Fitting a minibinder to the Toprim domain of RecR

The surface this binder covers lies on the Toprim domain of the recombination protein RecR from Synechocystis sp. It is mostly helical, with exposed proline, methionine, leucine and tyrosine side chains set among polar and charged ones.

The target sequence is: SVICVVSDPRDVIALEKTREFRGKYHVLGGVISPMDGIGPEQLTIQPLLHRVSQPEIKEVILAISPSVEGETTTLYLGKLLQPFTKVTRIAFGLP

The starting design is a minibinder of 64 residues: GIFPELKAAFRRVIALYKRAGGEDSRRFMGVLRRLYRQALKTPKKARRLLKFLKDFHRVNFPNA

A model of the two together, with the target as the first chain:
């Protein structure tokens, strides 16, 4: 199974409209923004760790905006998840 | 003070990514440098980035 990680529920809708992805989604509920005081603990990162630790999960795709906050989030998650599964990135704004 | 502590934490993370090498490391160092410049503007921002860097180091380099 493959999990696609997005920051916003609207991204799930957009990706579903492309019909190019067949897998599960995980919605973070935002992005890490150190300057705004938004840290990883305020996002659904712990539930994501639990999901990707399951043996059936073979890949996580990070589909997060390439803004400074989005890059911060993508790089944080990439390092965090690497021990558990294959981590790849795709360009934000697929549709 | 907070700024010397932030500088030390920033340097430590940068050094680890320099050792790791590669394109992803270069991209992340660029993001960190931009965040560092922003954090120098106020002690509040410095404390926020310092907390992030300490958490980031613990998560990504647990044996260091």
């Amino acid at each position: 199974s493959v999990i696609c990680v997005v920051s916003d529920p609207r991204d799930v809708i957009a990706l579903e409209k492309t019909r190019e992805f067949r897998g599960k989604y995980h919605v973070l509920g935002g992005v890490i923004s150190p300057m705004d005081g938004i840290g990883p603990e305020q996002l659904t990162i712990q539930p994501l760790l639990h999901r990707v630790s399951q043996p059936e999960i073979k890949e996580v795709i990070l589909a997060i905006s390439p803004s400074v906050e989005g890059e911060t989030t993508t790089l944080y998650l990439g390092k965090l998840l690497q021990p558990f599964t294959k981590v790849t990135r795709i360009a934000f704004g697929l549709p | 003070g907070i700024f010397p502590e932030l500088k030390a934490a920033f340097r430590r993370v940068i050094a680890l990514y320099k050792r790791a090498g590669g394109e992803d490391s270069r991209r992340f160092m660029g993001v960190l440098r931009r965040l560092y410049r922003q954090a120098l503007k106020t002690p509040k921002k410095a404390r926020r980035l310092l907390k992030f860097l300490k958490d980031f180091h613990r998560v990504n380099f647990p044996n260091a």

Every structure and every verdict on binding here is computed from a predicted interface, and none is measured. Each candidate is built on the best design so far, called the reference, and compared with it. Mutations always belong to the binder.

Is F28L/V59I a gain or a loss for predicted binding? Seemingly neither. The mutations, in the binder's second and third helices, each trade one hydrophobic side chain for another. Neither the start nor this candidate can be placed on the target with confidence, so there are no reliable contacts to compare. The start remains the reference.

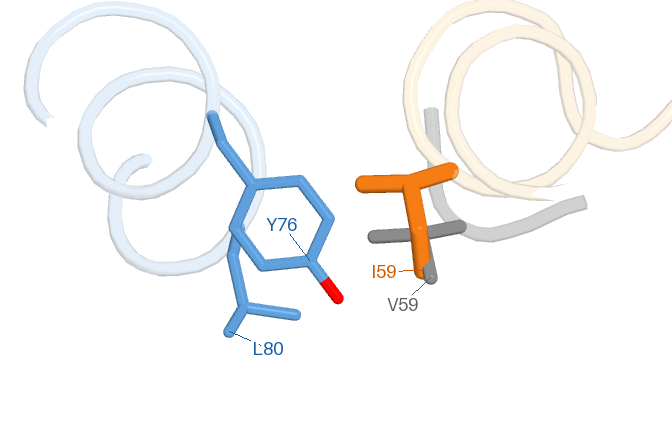
V59I near target Y76 and L80, with the old side chain in gray, the new one in orange and target residues in blue. These views use one predicted model apiece and draw its polar contacts as dashes; the description keeps to bonds found in a majority of the models.

Does R27H/Q38L/N60D make the binder bind better? No, it is predicted to bind worse. Together these mutations make the binder more negative and replace a polar amide with leucine. The binding arrangement is still uncertain, so contacts cannot explain the loss, and all three are dropped.

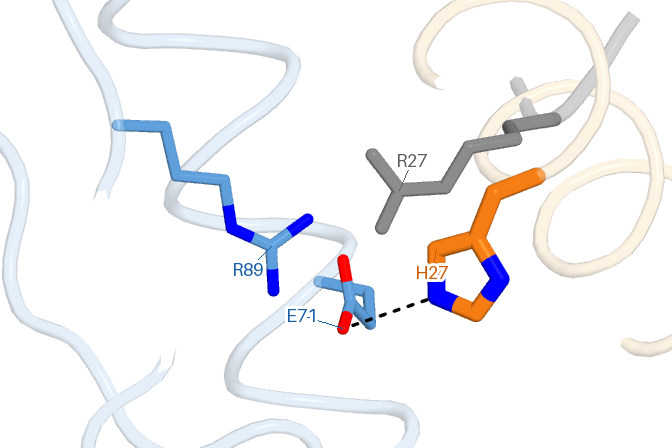
R27H with target E71 and R89.

Is R48N an improvement or a regression? A slight improvement, by prediction. With a short, neutral asparagine replacing the long, charged arginine in the third helix, the binder takes up a well-defined position, and its N48 rests against target G37. A glycine lets a neighbor come close to the backbone, which may suit the smaller residue. This candidate becomes the reference.

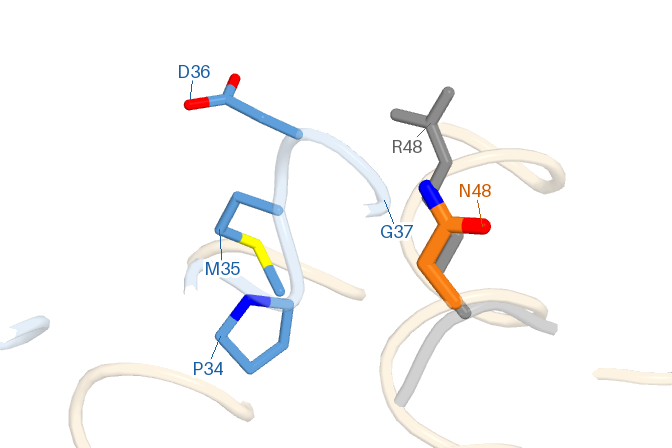
R48N beside target P34, M35, D36 and G37.

Does L35Y/K51S/D55T count as a gain or a loss? Seemingly a slight gain in modelled binding. In the second helix, binder Y35 keeps the leucine's contacts with target P34, M35 and V68 and adds a hydrogen bond to target T72. In the third, K51S gives up a salt bridge to target E41, while position 55 has no steady contact before or after.

Elsewhere, binder D24 meets target L75, binder N48 hydrogen-bonds to the backbone of target M35, and binder A39 loses touch with that methionine. No single mutation can take the credit, and all three are carried forward.

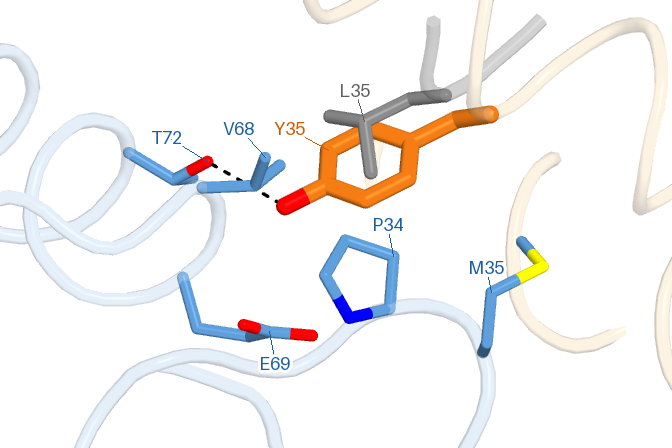
L35Y among target P34, M35, V68, E69 and T72.

Does V31L help the binder hold the target? Yes, predicted binding goes up. From the second helix, valine only grazes target V68, E71 and T72, whereas leucine sits firmly against them. Its extra carbon probably supplies the reach to fill a gap between the helices. L31 joins the reference.

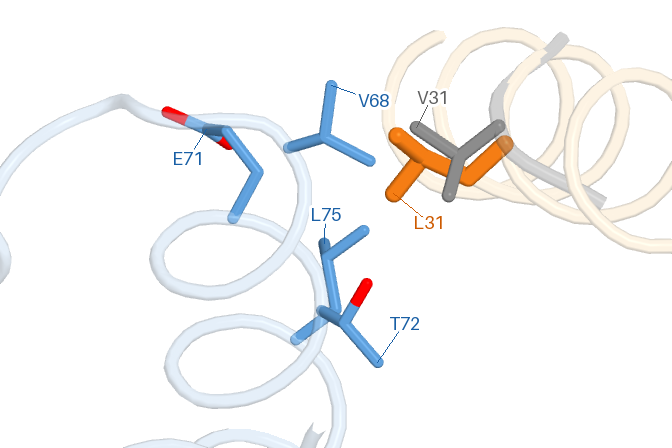
V31L facing target V68, E71, T72 and L75.

Is V59T a step forward or back from the reference? A slight step forward, as computed. Valine in the third helix lies against target Y76 and L80, and threonine only brushes them, but binder F61, in the loop just beyond, gains contact with target K79. The benefit may come from how this end of the binder settles, since the local packing alone does not explain it. T59 is kept.

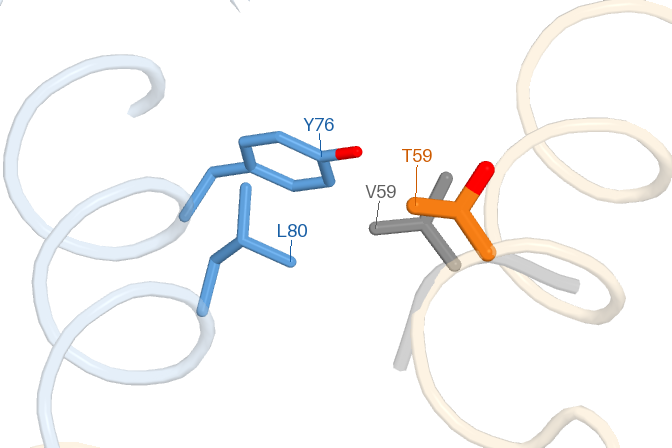
V59T near target Y76 and L80, with the old binder laid onto the new pose.

Would K45Y be a gain or a loss? The prediction suggests a wash. Lysine and tyrosine both lean on target M35 from the third helix, so the ring apparently offers nothing beyond what the lysine's carbon chain provides. The reference keeps K45.

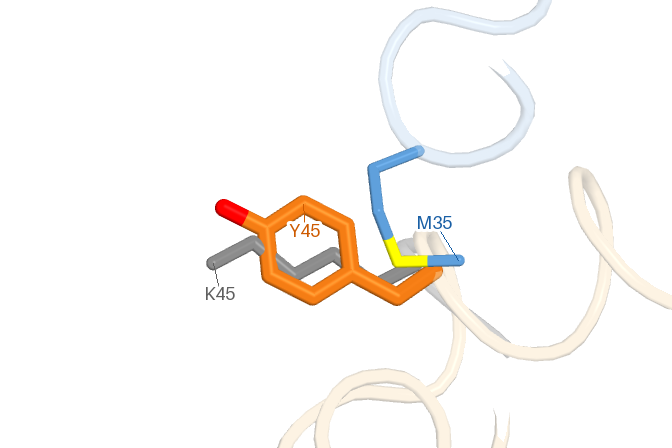
K45Y next to target M35.

Does Y35F/L49N improve binding? No, it is predicted to be far worse. In the reference, binder Y35 touches target P34, M35, V68 and T72 and hydrogen-bonds to the threonine, while binder L49 lies against target M35. With the hydroxyl removed and the leucine made polar, the binder no longer has a dependable placement. Asparagine at 49 could weaken hydrophobic packing or the third helix itself, but the two effects are not separated. Neither mutation is kept.

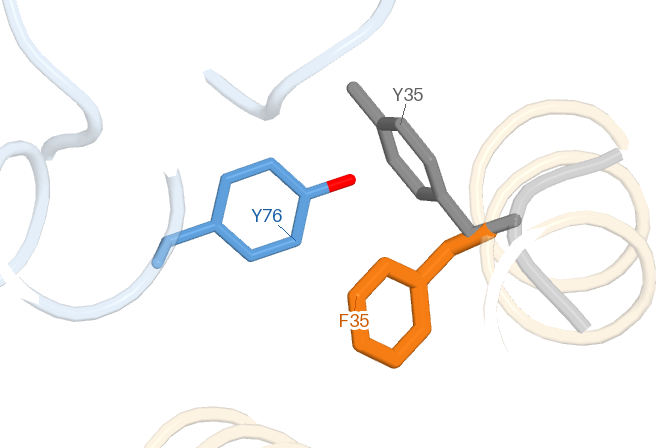
Y35F and target Y76, with the old binder superimposed on the new pose.

Is F28M/F56I an improvement or a regression? A large predicted improvement. In the second helix, binder F28 contacts target T72 and L75, whereas M28 contacts target L75 and Y76. In the third, binder I56 preserves the phenylalanine's contact with target Y76. Binder F52 now reaches target T72, and binder T55 meets target P40 and Y76, although target M35 loses its backbone hydrogen bond with binder N48 and its contact with binder L49.

Replacing two bulky rings may let the helices seat more closely around target Y76. The credit belongs to the pair, and both enter the reference.

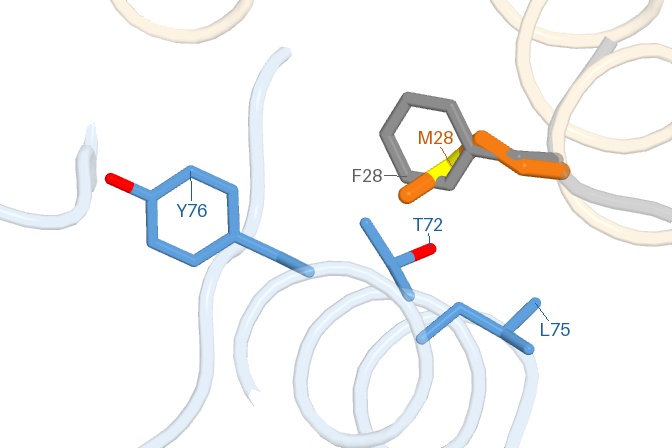
F28M with target T72, L75 and Y76.

Is N60I a gain or a loss for expected binding? Seemingly neither. At the end of the third helix, isoleucine keeps the contacts with target Y76, K79 and L80 but loses the hydrogen bonds to the Y76 backbone and to K79. Binder R27 also loses its salt bridge to target E71, and binder T55 and F61 let go of target Y76 and K79, respectively. Binder N48 regains its bond to the target M35 backbone, though the contacts do not fully explain the tie. N60 stays.

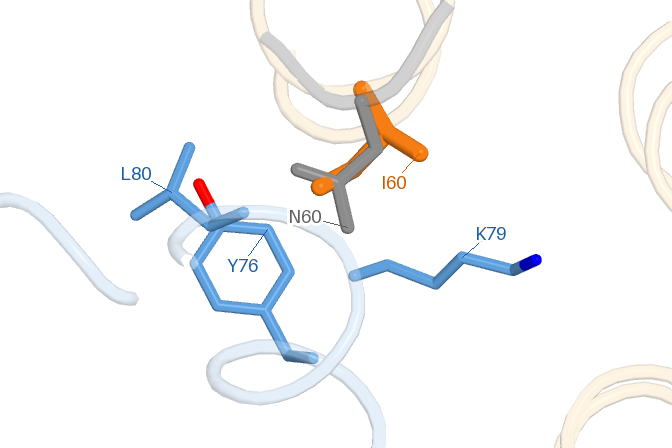
N60I beside target Y76, K79 and L80.

Does F52Y make for tighter binding? No, predicted binding stays about the same. Either ring in this third-helix position nestles against target I32, P34, P40 and T72, and the added hydroxyl finds no partner on the target. Binder N48 recovers its bond to the target M35 backbone, while binder T55 loses target Y76. The reference keeps F52.

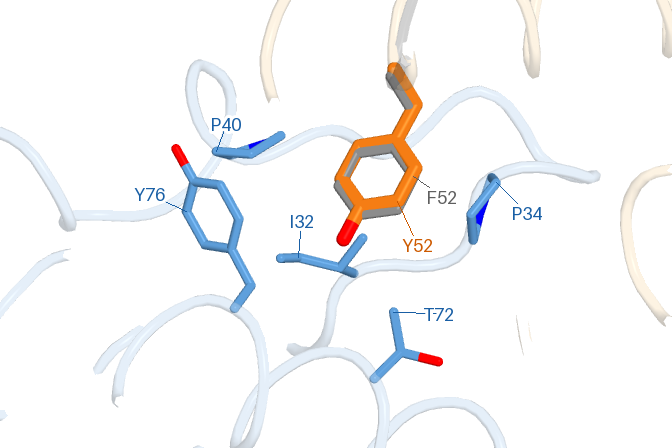
F52Y among target I32, P34, P40, T72 and Y76.

Is Y35L better or worse than the reference? Neither, as it is computed to perform on par. Returning to leucine keeps this position's contact with target P34 but gives up target M35, V68 and T72, hydrogen bond included. Neighbors may compensate: binder M28 picks up target T72, binder L31 shifts from target T72 to V68, and binder N48 bonds to the target P34 backbone. Binder N60 loses its backbone bond to target K79. Y35 stays, though it looks dispensable in this setting.

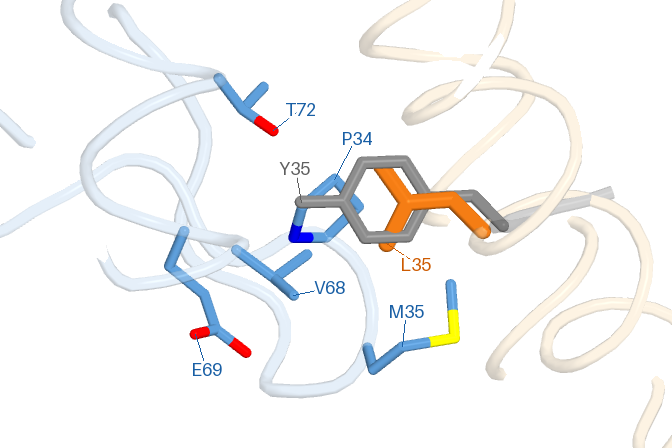
Y35L with target P34, M35, V68, E69 and T72.

Does T59F come out as a gain or a loss? Seemingly a wash in the prediction. In the current reference, binder T59 hydrogen-bonds to target Y76, whereas phenylalanine only skims target Q46, Y76 and L80. Binder N60 trades packing against target L80 for a bond to its backbone. The large ring appears to find no pocket to fill, and T59 is retained.

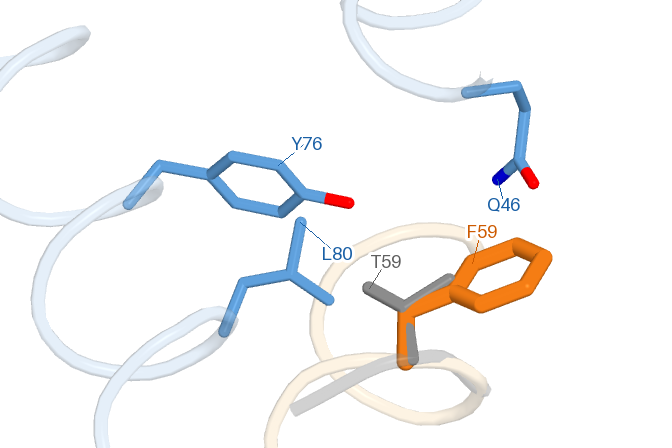
T59F near target Q46, Y76 and L80.

Does M28V strengthen binding? No, modelled binding is about level. Valine holds on to target L75 but falls short of target Y76, which suggests that the methionine's longer reach is not essential. The reference keeps M28.

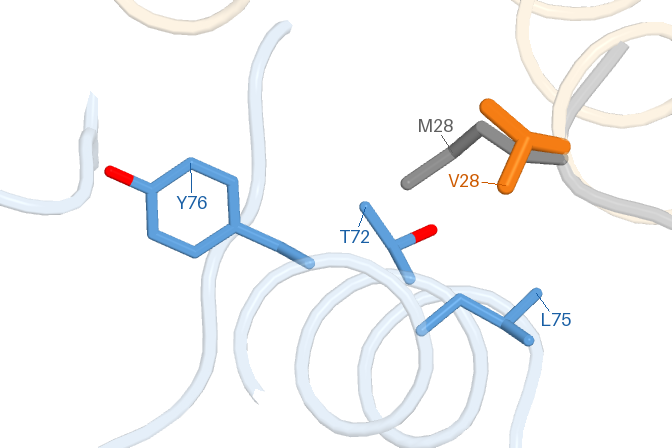
M28V facing target T72, L75 and Y76.

Is Y35T/I56Y/F61D an improvement or a regression? A large predicted regression. In the reference, binder Y35 covers the patch around target P34 and M35, binder I56 meets target Y76, and binder F61 rests on target K79. The candidate cannot be reliably positioned at all. Threonine may be too small, tyrosine may bring back crowding, and aspartate cannot pack as a ring does, but none is tested alone. All three are discarded.

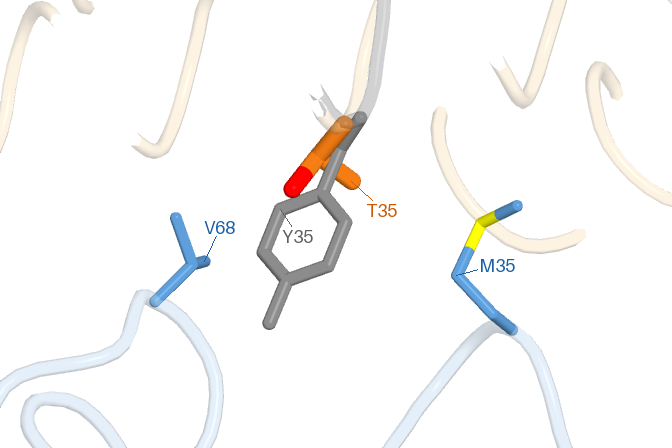
Y35T with target M35 and V68, the old binder overlaid on the new pose.

The best design overall is the reference established by F28M/F56I. It carries F28M/V31L/L35Y/R48N/K51S/D55T/F56I/V59T, has a confidently modelled interface and is predicted to bind far better than the start.

Its sequence is: GIFPELKAAFRRVIALYKRAGGEDSRRMMGLLRRYYRQALKTPKKARNLLSFLKTIHRTNFPNA

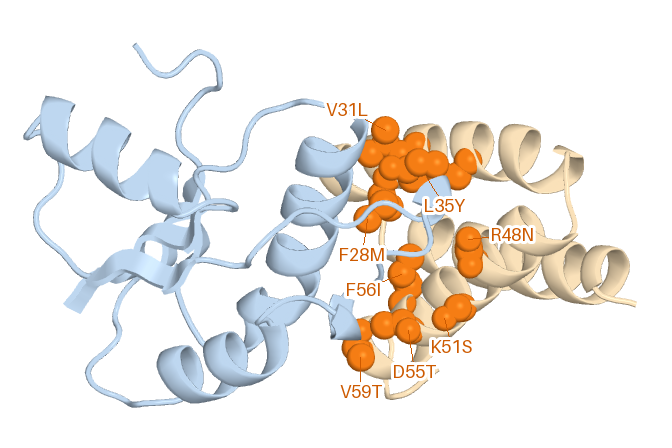
The whole final complex, with the target in pale blue, the binder in pale orange and side chains that differ from the start as orange spheres.

For this target, the predictions favor two helices presenting well-sized hydrophobic side chains. On the binder's second helix, leucine at 31 does better than valine against target E71 and T72. Methionine or valine serves at 28 against target L75, and tyrosine or leucine at 35 against target P34. On the third helix, phenylalanine or tyrosine at 52 covers target I32, P34, P40 and T72, while binder T55, I56, T59 and N60 gather around target Y76.

Around that core, asparagine is slightly preferred to arginine at binder position 48, beside target G37. Binder D24 and R27 form salt bridges with target R89 and E71, respectively, and binder F61 rests on target K79, though none of these three is varied alone. Rings at binder positions 45 and 59 bring no predicted benefit. The predictions argue against keeping phenylalanine at both 28 and 56, and strongly against the combinations that alter Y35 while making binder L49 or F61 polar.